Student: How does a binder grip a site where greasy helical patches lie among charged side chains? My target is a HEAT repeat domain-containing protein from Micromonosporaceae: MSTDPPWSIGSWLDVVERPEIVDEVLDREDQYAGVALLALVLNHEDPDVVLPRVKRAMTSRDSQTRANALQSLGHHARLHGFVDTEAIGRLHQALRDRTVLGGFEIRGYAATAASDVGMFVRRGALPRWFRRRFAGPRRPPQG

The starting minibinder has 91 residues: MARRRRRKPRLNLRAIARMLRDDVVIRVQLVQFLLPGLSPEEKKAIVKKKLAKSFAPVLSWAERRLNPKEVEEVIRIMQEAFDQVDELLSQ

In silico complex, binder last:
Amino acid sequence: MSTDPPWSIGSWLDVVERPEIVDEVLDREDQYAGVALLALVLNHEDPDVVLPRVKRAMTSRDSQTRANALQSLGHHARLHGFVDTEAIGRLHQALRDRTVLGGFEIRGYAATAASDVGMFVRRGALPRWFRRRFAGPRRPPQG
Amino acid sequence: MARRRRRKPRLNLRAIARMLRDDVVIRVQLVQFLLPGLSPEEKKAIVKKKLAKSFAPVLSWAERRLNPKEVEEVIRIMQEAFDQVDELLSQ
């Protein structure tokens, strides 16, 4: 029973309607936790539903889940244009995480996520240490 | 001196392209994993509808922040990523 994804055939909409599925798969460290989170971040429109679950996954004991959470944070920044102070703090910790996953370190996934955040989130919302490393080029709009 | 103070590399079009292709790949994988009984054409329609919605914030961001030439590059990247749906689901 628990070997099937909780959002089985025809049910990726279930994650949107029932975001607590992500909580359940995180609670039991399900092999599909990262897939459920990615489905949530890409399909749910409400950042107040999505961001808490991304942040929770960023501190998971499972390195695959942490990598998927960092990927999700980048997409969240793209889709919504903001993250919060707690997410930045967890990202800062991940930038120092030398755990190896599939030949790559978690801090590598964190650097990619930080670059994404720096591109889409307003500079004034980012701390100085972050802006120095990851803020993208700034160009005034011409119209 | 002005170069030294504040000039950053130009807009990172590679990062945008990676991010939009990542969105495409994830959605194709989700449709194929979760909806295996659908035809390729049904899968393409679902993914493309979702991508149109998912790509809109990038276009809005680009139009607010970038000059027209850079916006054209972002649009080209979006079109290339969107076209990957057909390639990935034609197998």

Tutor: It has to cover the nonpolar surface while giving buried charges a partner. Every structure and outcome here is computed, not measured.

Student: Should I expect I16P, D22L, S54D and E63M to boost binding? Binder Ile16 touches target Met119, binder Asp22 and Ser54 hydrogen-bond to target His75 and Arg78 respectively, and binder Glu63 has no steady partner.

Tutor: No, expect a steep decline, with no reliable pose. Proline may disrupt the first helix, and hydrogen bonds may be lost, but no change is isolated.

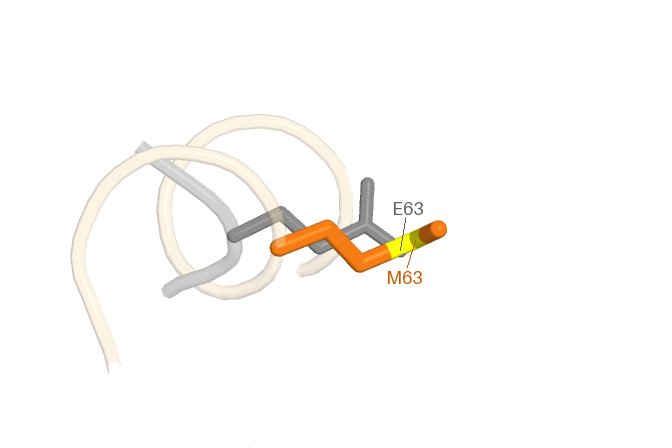
E63M, overlaid on the parent's pose, with old side chain gray and new orange; target residues, otherwise blue, are too distant to draw. Here and below, any dashes link polar atoms that lie close in one sampled model; the discussion ignores those that don't recur across predictions.

Student: Does R64Q make the association less stable? Binder Arg64 makes no lasting contact.

Tutor: No, predicted stability is about the same. Glutamine finds no partner either, and the parent sequence stays.

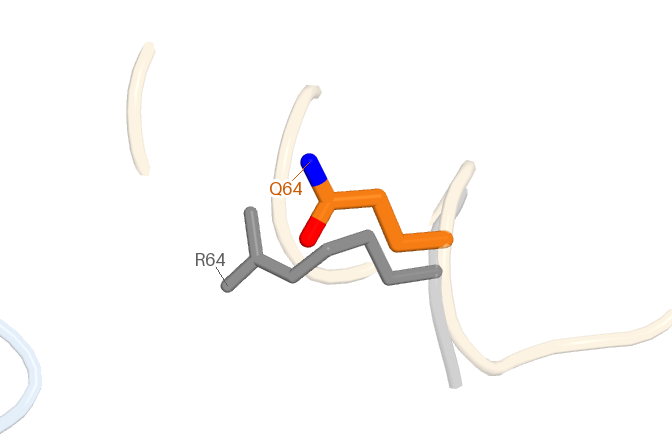
R64Q, with no target residue close enough to draw.

Student: Does I26F weaken or strengthen the association? Binder Ile26, in the first helix, rests against target Leu38 and Leu42.

Tutor: It strengthens the predicted association and joins the parent sequence. Phenylalanine keeps both contacts and adds target Val35 and Ala39, though binder Leu30 loses the latter. The larger ring probably fills this nonpolar patch better.

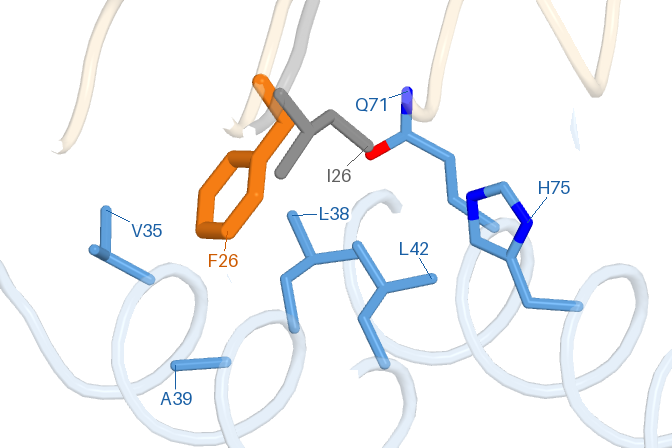
I26F beside target Val35, Leu38, Ala39 and Leu42.

Student: Do K8A, L34H, K50G and L66A improve or spoil binding? Binder Leu34 touches target Trp7 and Trp12, binder Lys50 grazes target Asn43, and the others lack partners.

Tutor: They badly spoil predicted binding, leaving no dependable pose. Glycine might loosen the second helix, but the blame cannot be assigned.

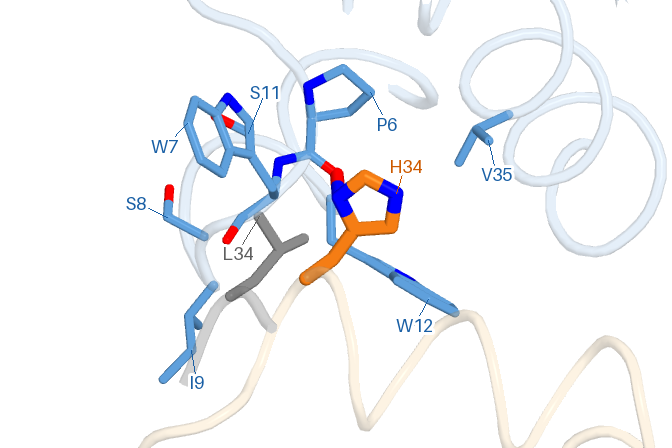
L34H near target Trp7, Trp12 and Val35.

Student: Is the mutant with R27A, L35T, K50E and P57F better than the parent sequence? Binder Arg27 hydrogen-bonds to target Asn43 and the Leu42 backbone, binder Pro57 touches target Leu79, and binder Leu35 has no partner.

Tutor: No, it is predicted to be far poorer, without a credible pose. Losing the arginine's hydrogen bonds is one possible cause.

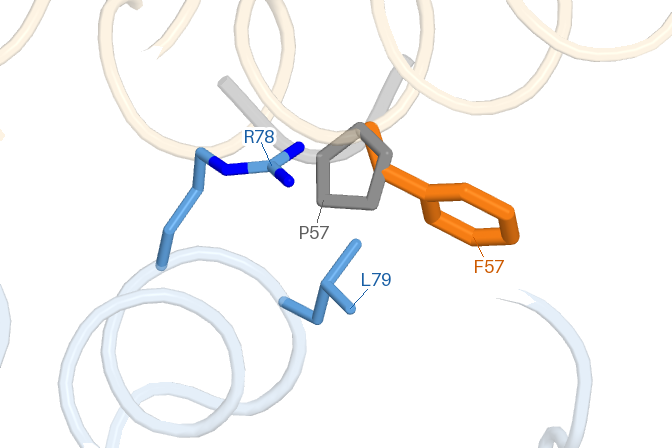
P57F, overlaid on the parent's pose, near target Arg78 and Leu79.

Student: Is the effect of R10P, N12D, L30M and V58T on affinity positive, negative or null? In order, the old residues meet target Arg138, Met119 (faintly), Trp12 and Arg78.

Tutor: Positive, by prediction, and all four join the parent sequence. Binder Pro10 leaves target Arg138, binder Asp12 skims target Ser115 and Met119, binder Met30 meets target Trp7, and binder Thr58 adds a hydrogen bond to target Arg78. That bond and relief of arginine–arginine repulsion may both help.

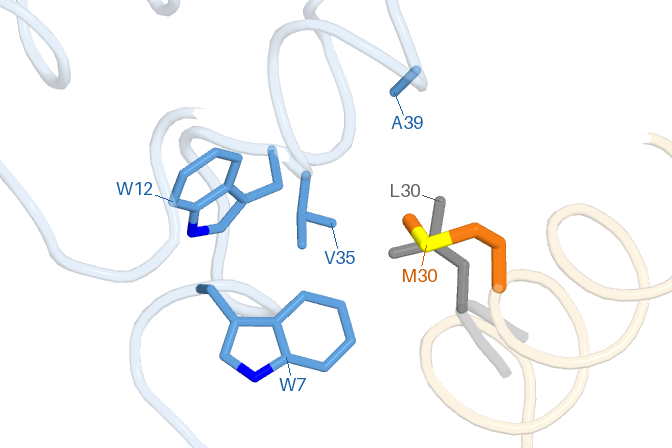
L30M among target Trp7, Trp12, Val35 and Ala39.

Student: Should I expect a boost from L11V, M19Q, D23E and R64E? Binder Met19 lies against target Arg78, Asp116 and Phe120, binder Asp23 salt-bridges that arginine, and the others brush target prolines.

Tutor: No, expect no change. Binder Gln19 hydrogen-bonds to target Gly74, His75, Arg78 and Asp116, binder Glu23 keeps the bridge, and binder Glu64 pairs with target Arg122. The new bonds may merely repay the cost of shedding water.

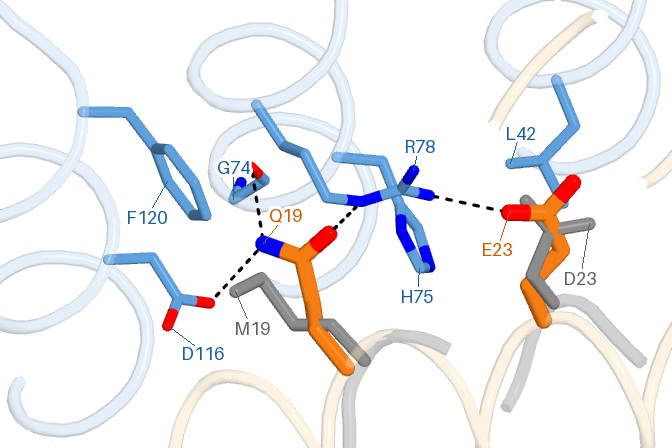
M19Q and D23E near target Leu42, His75, Arg78 and Asp116.

Student: Does L34H alone destabilize the association? Binder Leu34 now touches target Leu13.

Tutor: No, modelled stability holds about level. Histidine hydrogen-bonds to the target's Gly10 backbone, perhaps offsetting lost packing. The earlier collapse therefore probably involves its companions, although the parent sequence differs.

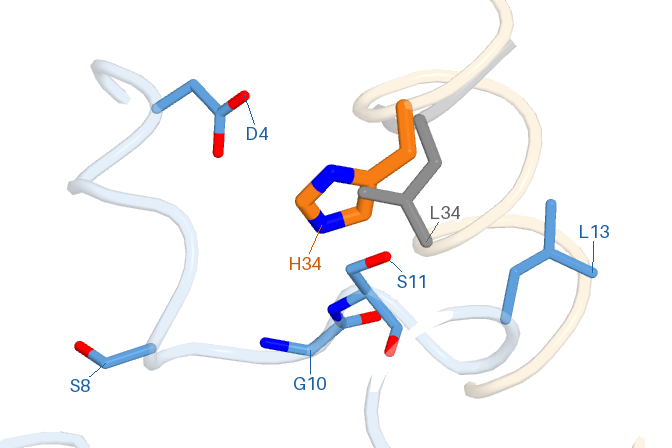
L34H beside target Gly10, Ser11 and Leu13.

Student: Do P9L, P10E, R18H and T58D weaken or strengthen the association? Binder Arg18 salt-bridges target Asp116, binder Thr58 bonds to target Arg78, and the loop prolines make little or no contact.

Tutor: They weaken it greatly in the prediction. Binder Asp58 bridges to target Arg78, but binder His18 has no partner. The lost bridge or a partly buried carboxylate could be responsible.

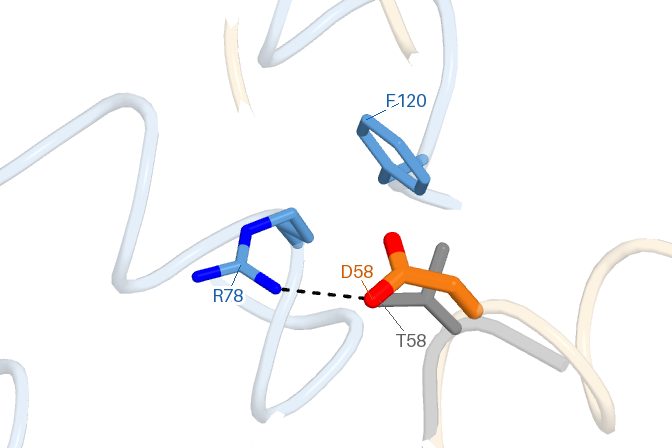
T58D beside target Arg78 and Phe120.

Student: Do M19Y, D23A, R27W and L34V improve or spoil binding? The first two positions engage target Arg78, the third target Leu42 and Asn43, the fourth target Leu13.

Tutor: They are predicted to spoil it severely, and no trustworthy pose emerges. Crowding and lost polar bonds are both plausible.

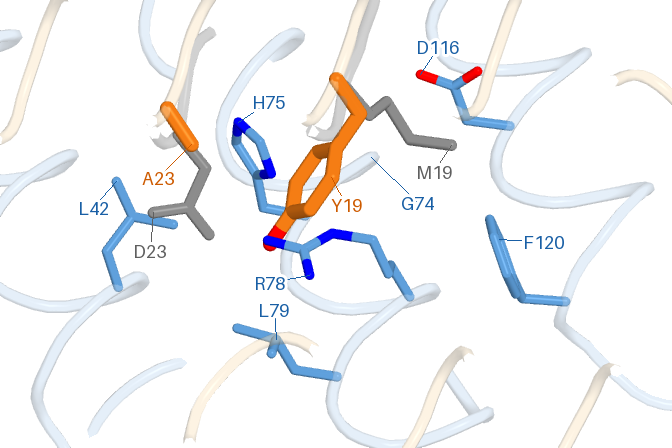
M19Y and D23A, overlaid on the parent's pose, near target Arg78, Asp116 and Phe120.

Student: Do F26Y, R27E, R64E and L66F make a better binder? The first two positions hold the patch around target Leu42; the others graze target prolines.

Tutor: No, a much poorer one is predicted. The pose shifts, binder Tyr26 trades target Val35 and Ala39 for His75, and binder Glu27 lacks the arginine's hydrogen bonds. The hydroxyl or the reversed charge may suit this patch badly.

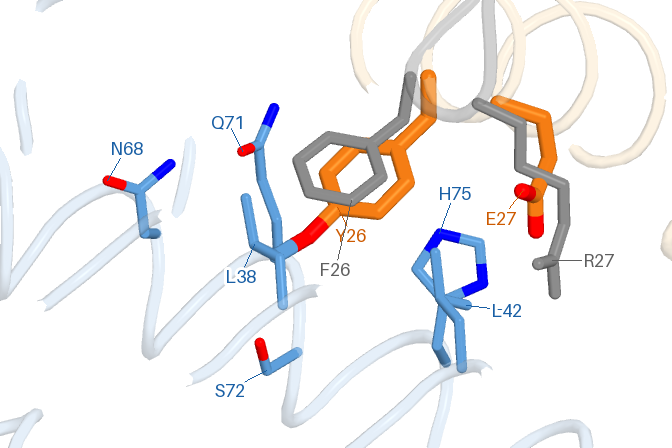
F26Y and R27E near target Leu38, Leu42 and His75, with the parent overlaid on the new pose.

Student: Is the effect of M19Y alone positive, negative or null? The methionine nestles among target Arg78, Asp116 and Phe120.

Tutor: Strongly negative for computed affinity, with no reliable pose. Since methionine and glutamine both fit, the space probably needs a slim, flexible chain.

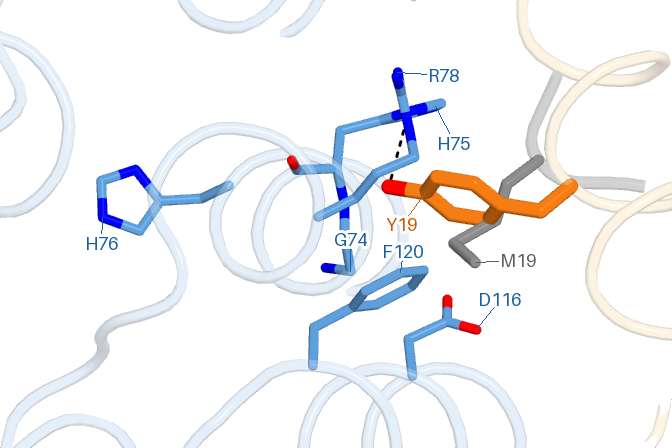
M19Y among target His75, Arg78, Asp116 and Phe120.

Student: Should I expect T58Y to boost binding? This second-helix threonine hydrogen-bonds to target Arg78.

Tutor: No, expect a sharp decline and no settled pose. Valine and threonine both fit, so tyrosine is probably too large.

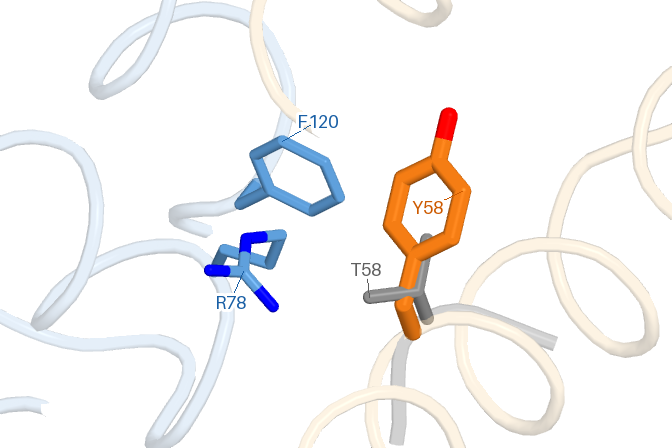
T58Y beside target Arg78 and Phe120.

Student: Do P9I, L11V, F33A and P57K make the association less stable? The first two positions skim target Pro137, binder Phe33 touches target Pro5 and Trp7, and binder Pro57 meets target Leu79.

Tutor: No, computed stability is similar. Binder Ala33 loses contact, while binder Lys57 bridges to target Glu45 and binder Ile9 meets target Gly136 and Arg138. These effects may be small or may cancel.

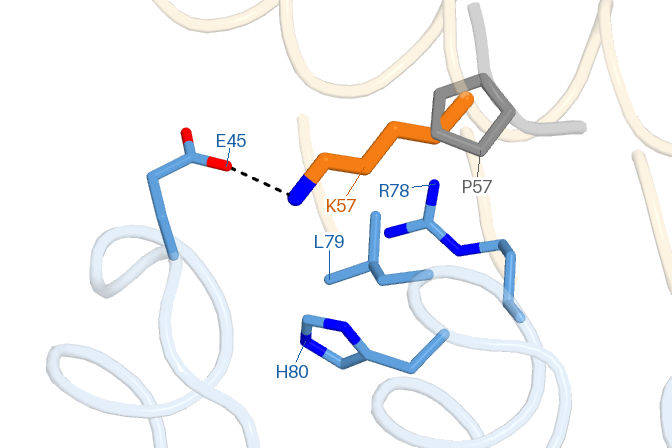
P57K near target Glu45, Arg78 and Leu79.

Student: Do R18H, L20T, R27Q and R64E weaken or strengthen the association? In order, the old residues contact target Asp116, Arg78, Leu42 with Asn43, and, faintly, Pro140 with Pro141.

Tutor: They greatly weaken the modelled association. Binder His18 and Gln27 hydrogen-bond to target Asp116 and Asn43, but binder Thr20 loses contact. Shorter, largely neutral residues may replace the arginines poorly.

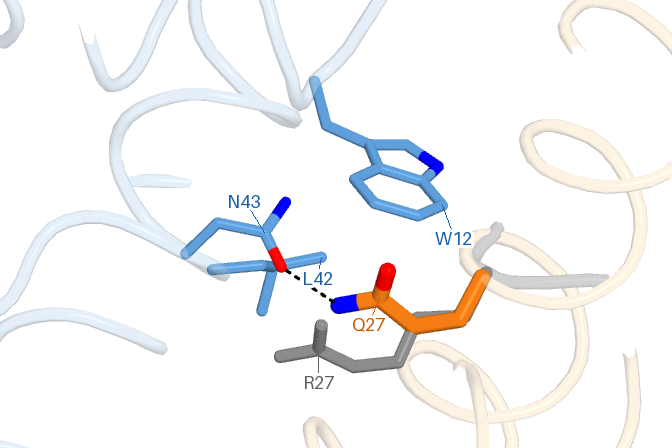
R27Q near target Trp12, Leu42 and Asn43.

Student: Does F33L improve or spoil binding? The ring lies against target Pro5 and Trp7.

Tutor: It seems to do neither in the prediction. Leucine makes no steady contact, suggesting that the ring's packing is dispensable.

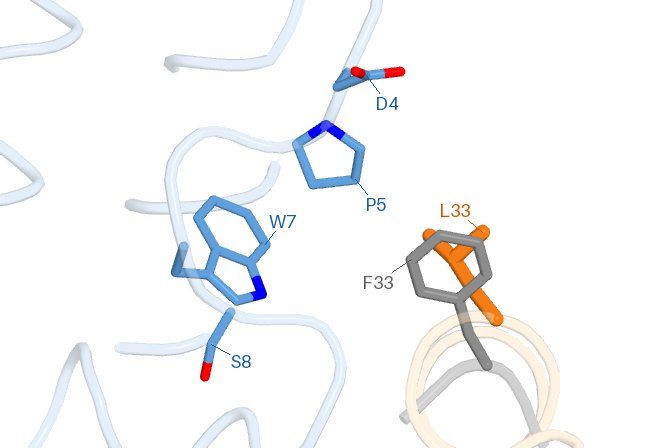
F33L near target Pro5 and Trp7.

Student: Is the mutant with L20E, D22Y, K50A and R64E a better binder? Binder Leu20 touches target Arg78, binder Asp22 brushes target Gln71 and His75, and the others make glancing contacts.

Tutor: No, it is predicted to be far poorer. In a shifted pose, binder Tyr22 reaches target Phe104 and Tyr109, and binder Glu20 pairs with target Arg78. Binder Arg18 and Asp23 lose their salt bridges, which may outweigh those gains.

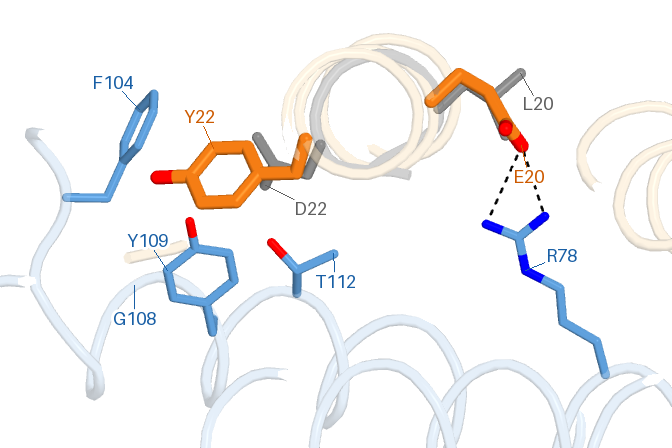
D22Y and L20E near target Arg78, Phe104 and Tyr109, with the parent overlaid on the new pose.

Student: Is the effect of L13H positive, negative or null? Binder Leu13 has no steady target partner.

Tutor: Null, by prediction, probably because histidine also stays clear of the target.

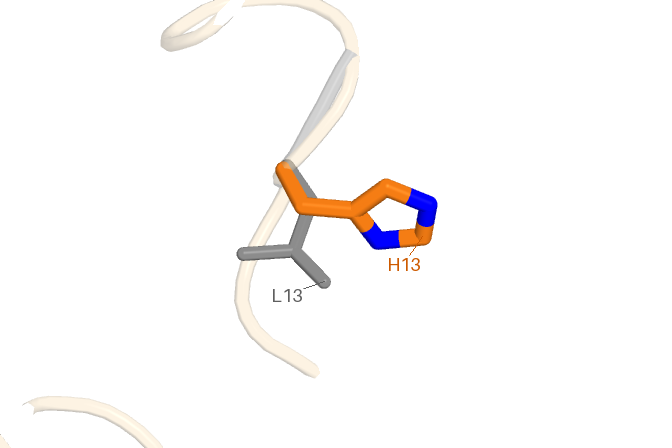
L13H, with no target residue close enough to draw.

Student: Should I expect a boost from D12A, F33Y, F55I and N67F? Binder Phe33 covers target Pro5 and Trp7; the others graze target Met119, Arg78 and Arg139 respectively.

Tutor: No, expect no change. Binder Ala12 meets target Met119, and both new rings find target prolines. Binder Ile16 and Leu20 lose their packing, possibly cancelling any gain.

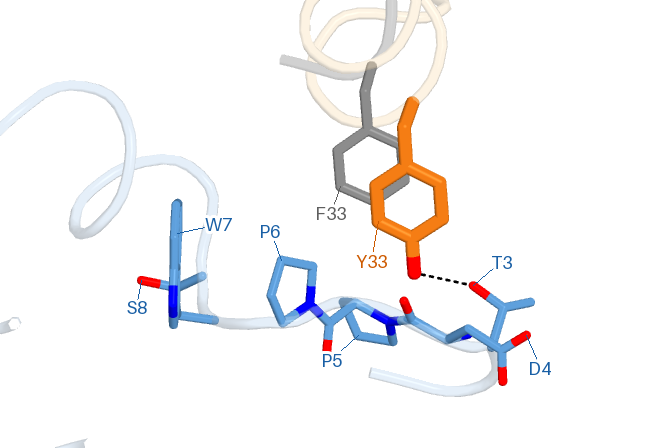
F33Y near target Pro5, Pro6 and Trp7.

Student: Which design comes out best overall?

Tutor: The one carrying R10P, N12D, I26F, L30M and V58T, with a confidently modelled interface and far better predicted binding than the start: MARRRRRKPPLDLRAIARMLRDDVVFRVQMVQFLLPGLSPEEKKAIVKKKLAKSFAPTLSWAERRLNPKEVEEVIRIMQEAFDQVDELLSQ

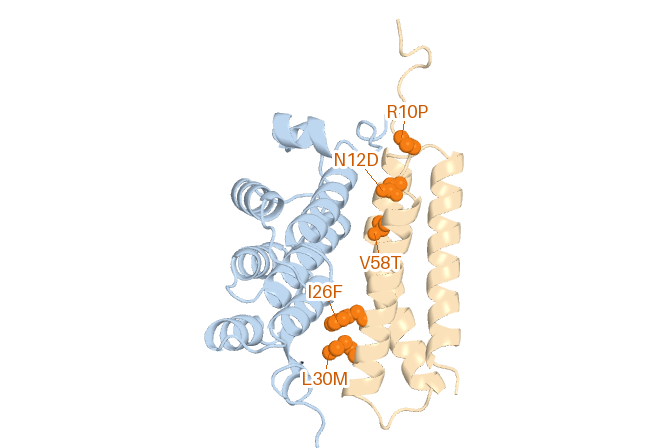
The final complex, target pale blue and binder pale orange, with changed side chains as orange spheres.

Student: What does this target want from a binder?

Tutor: The predictions favor phenylalanine at binder position 26, covering target Val35, Leu38, Ala39 and Leu42. Around target Arg78, they favor a binder with a slim, flexible chain at 19, an acid at 23 and a small residue such as threonine at 58. Binder Trp61 on target Met119 and Phe120, and binder Lys53 on target Glu45, extend the interface, though neither is varied.

They also favor keeping binder Arg18, Leu20 and Arg27: every mutant replacing one fares far worse, although always alongside other changes. Binder positions 13, 33, 34 and 64 look tolerant. Avoid tyrosine at 19 or 58, and do not assume that an extra salt bridge improves predicted binding.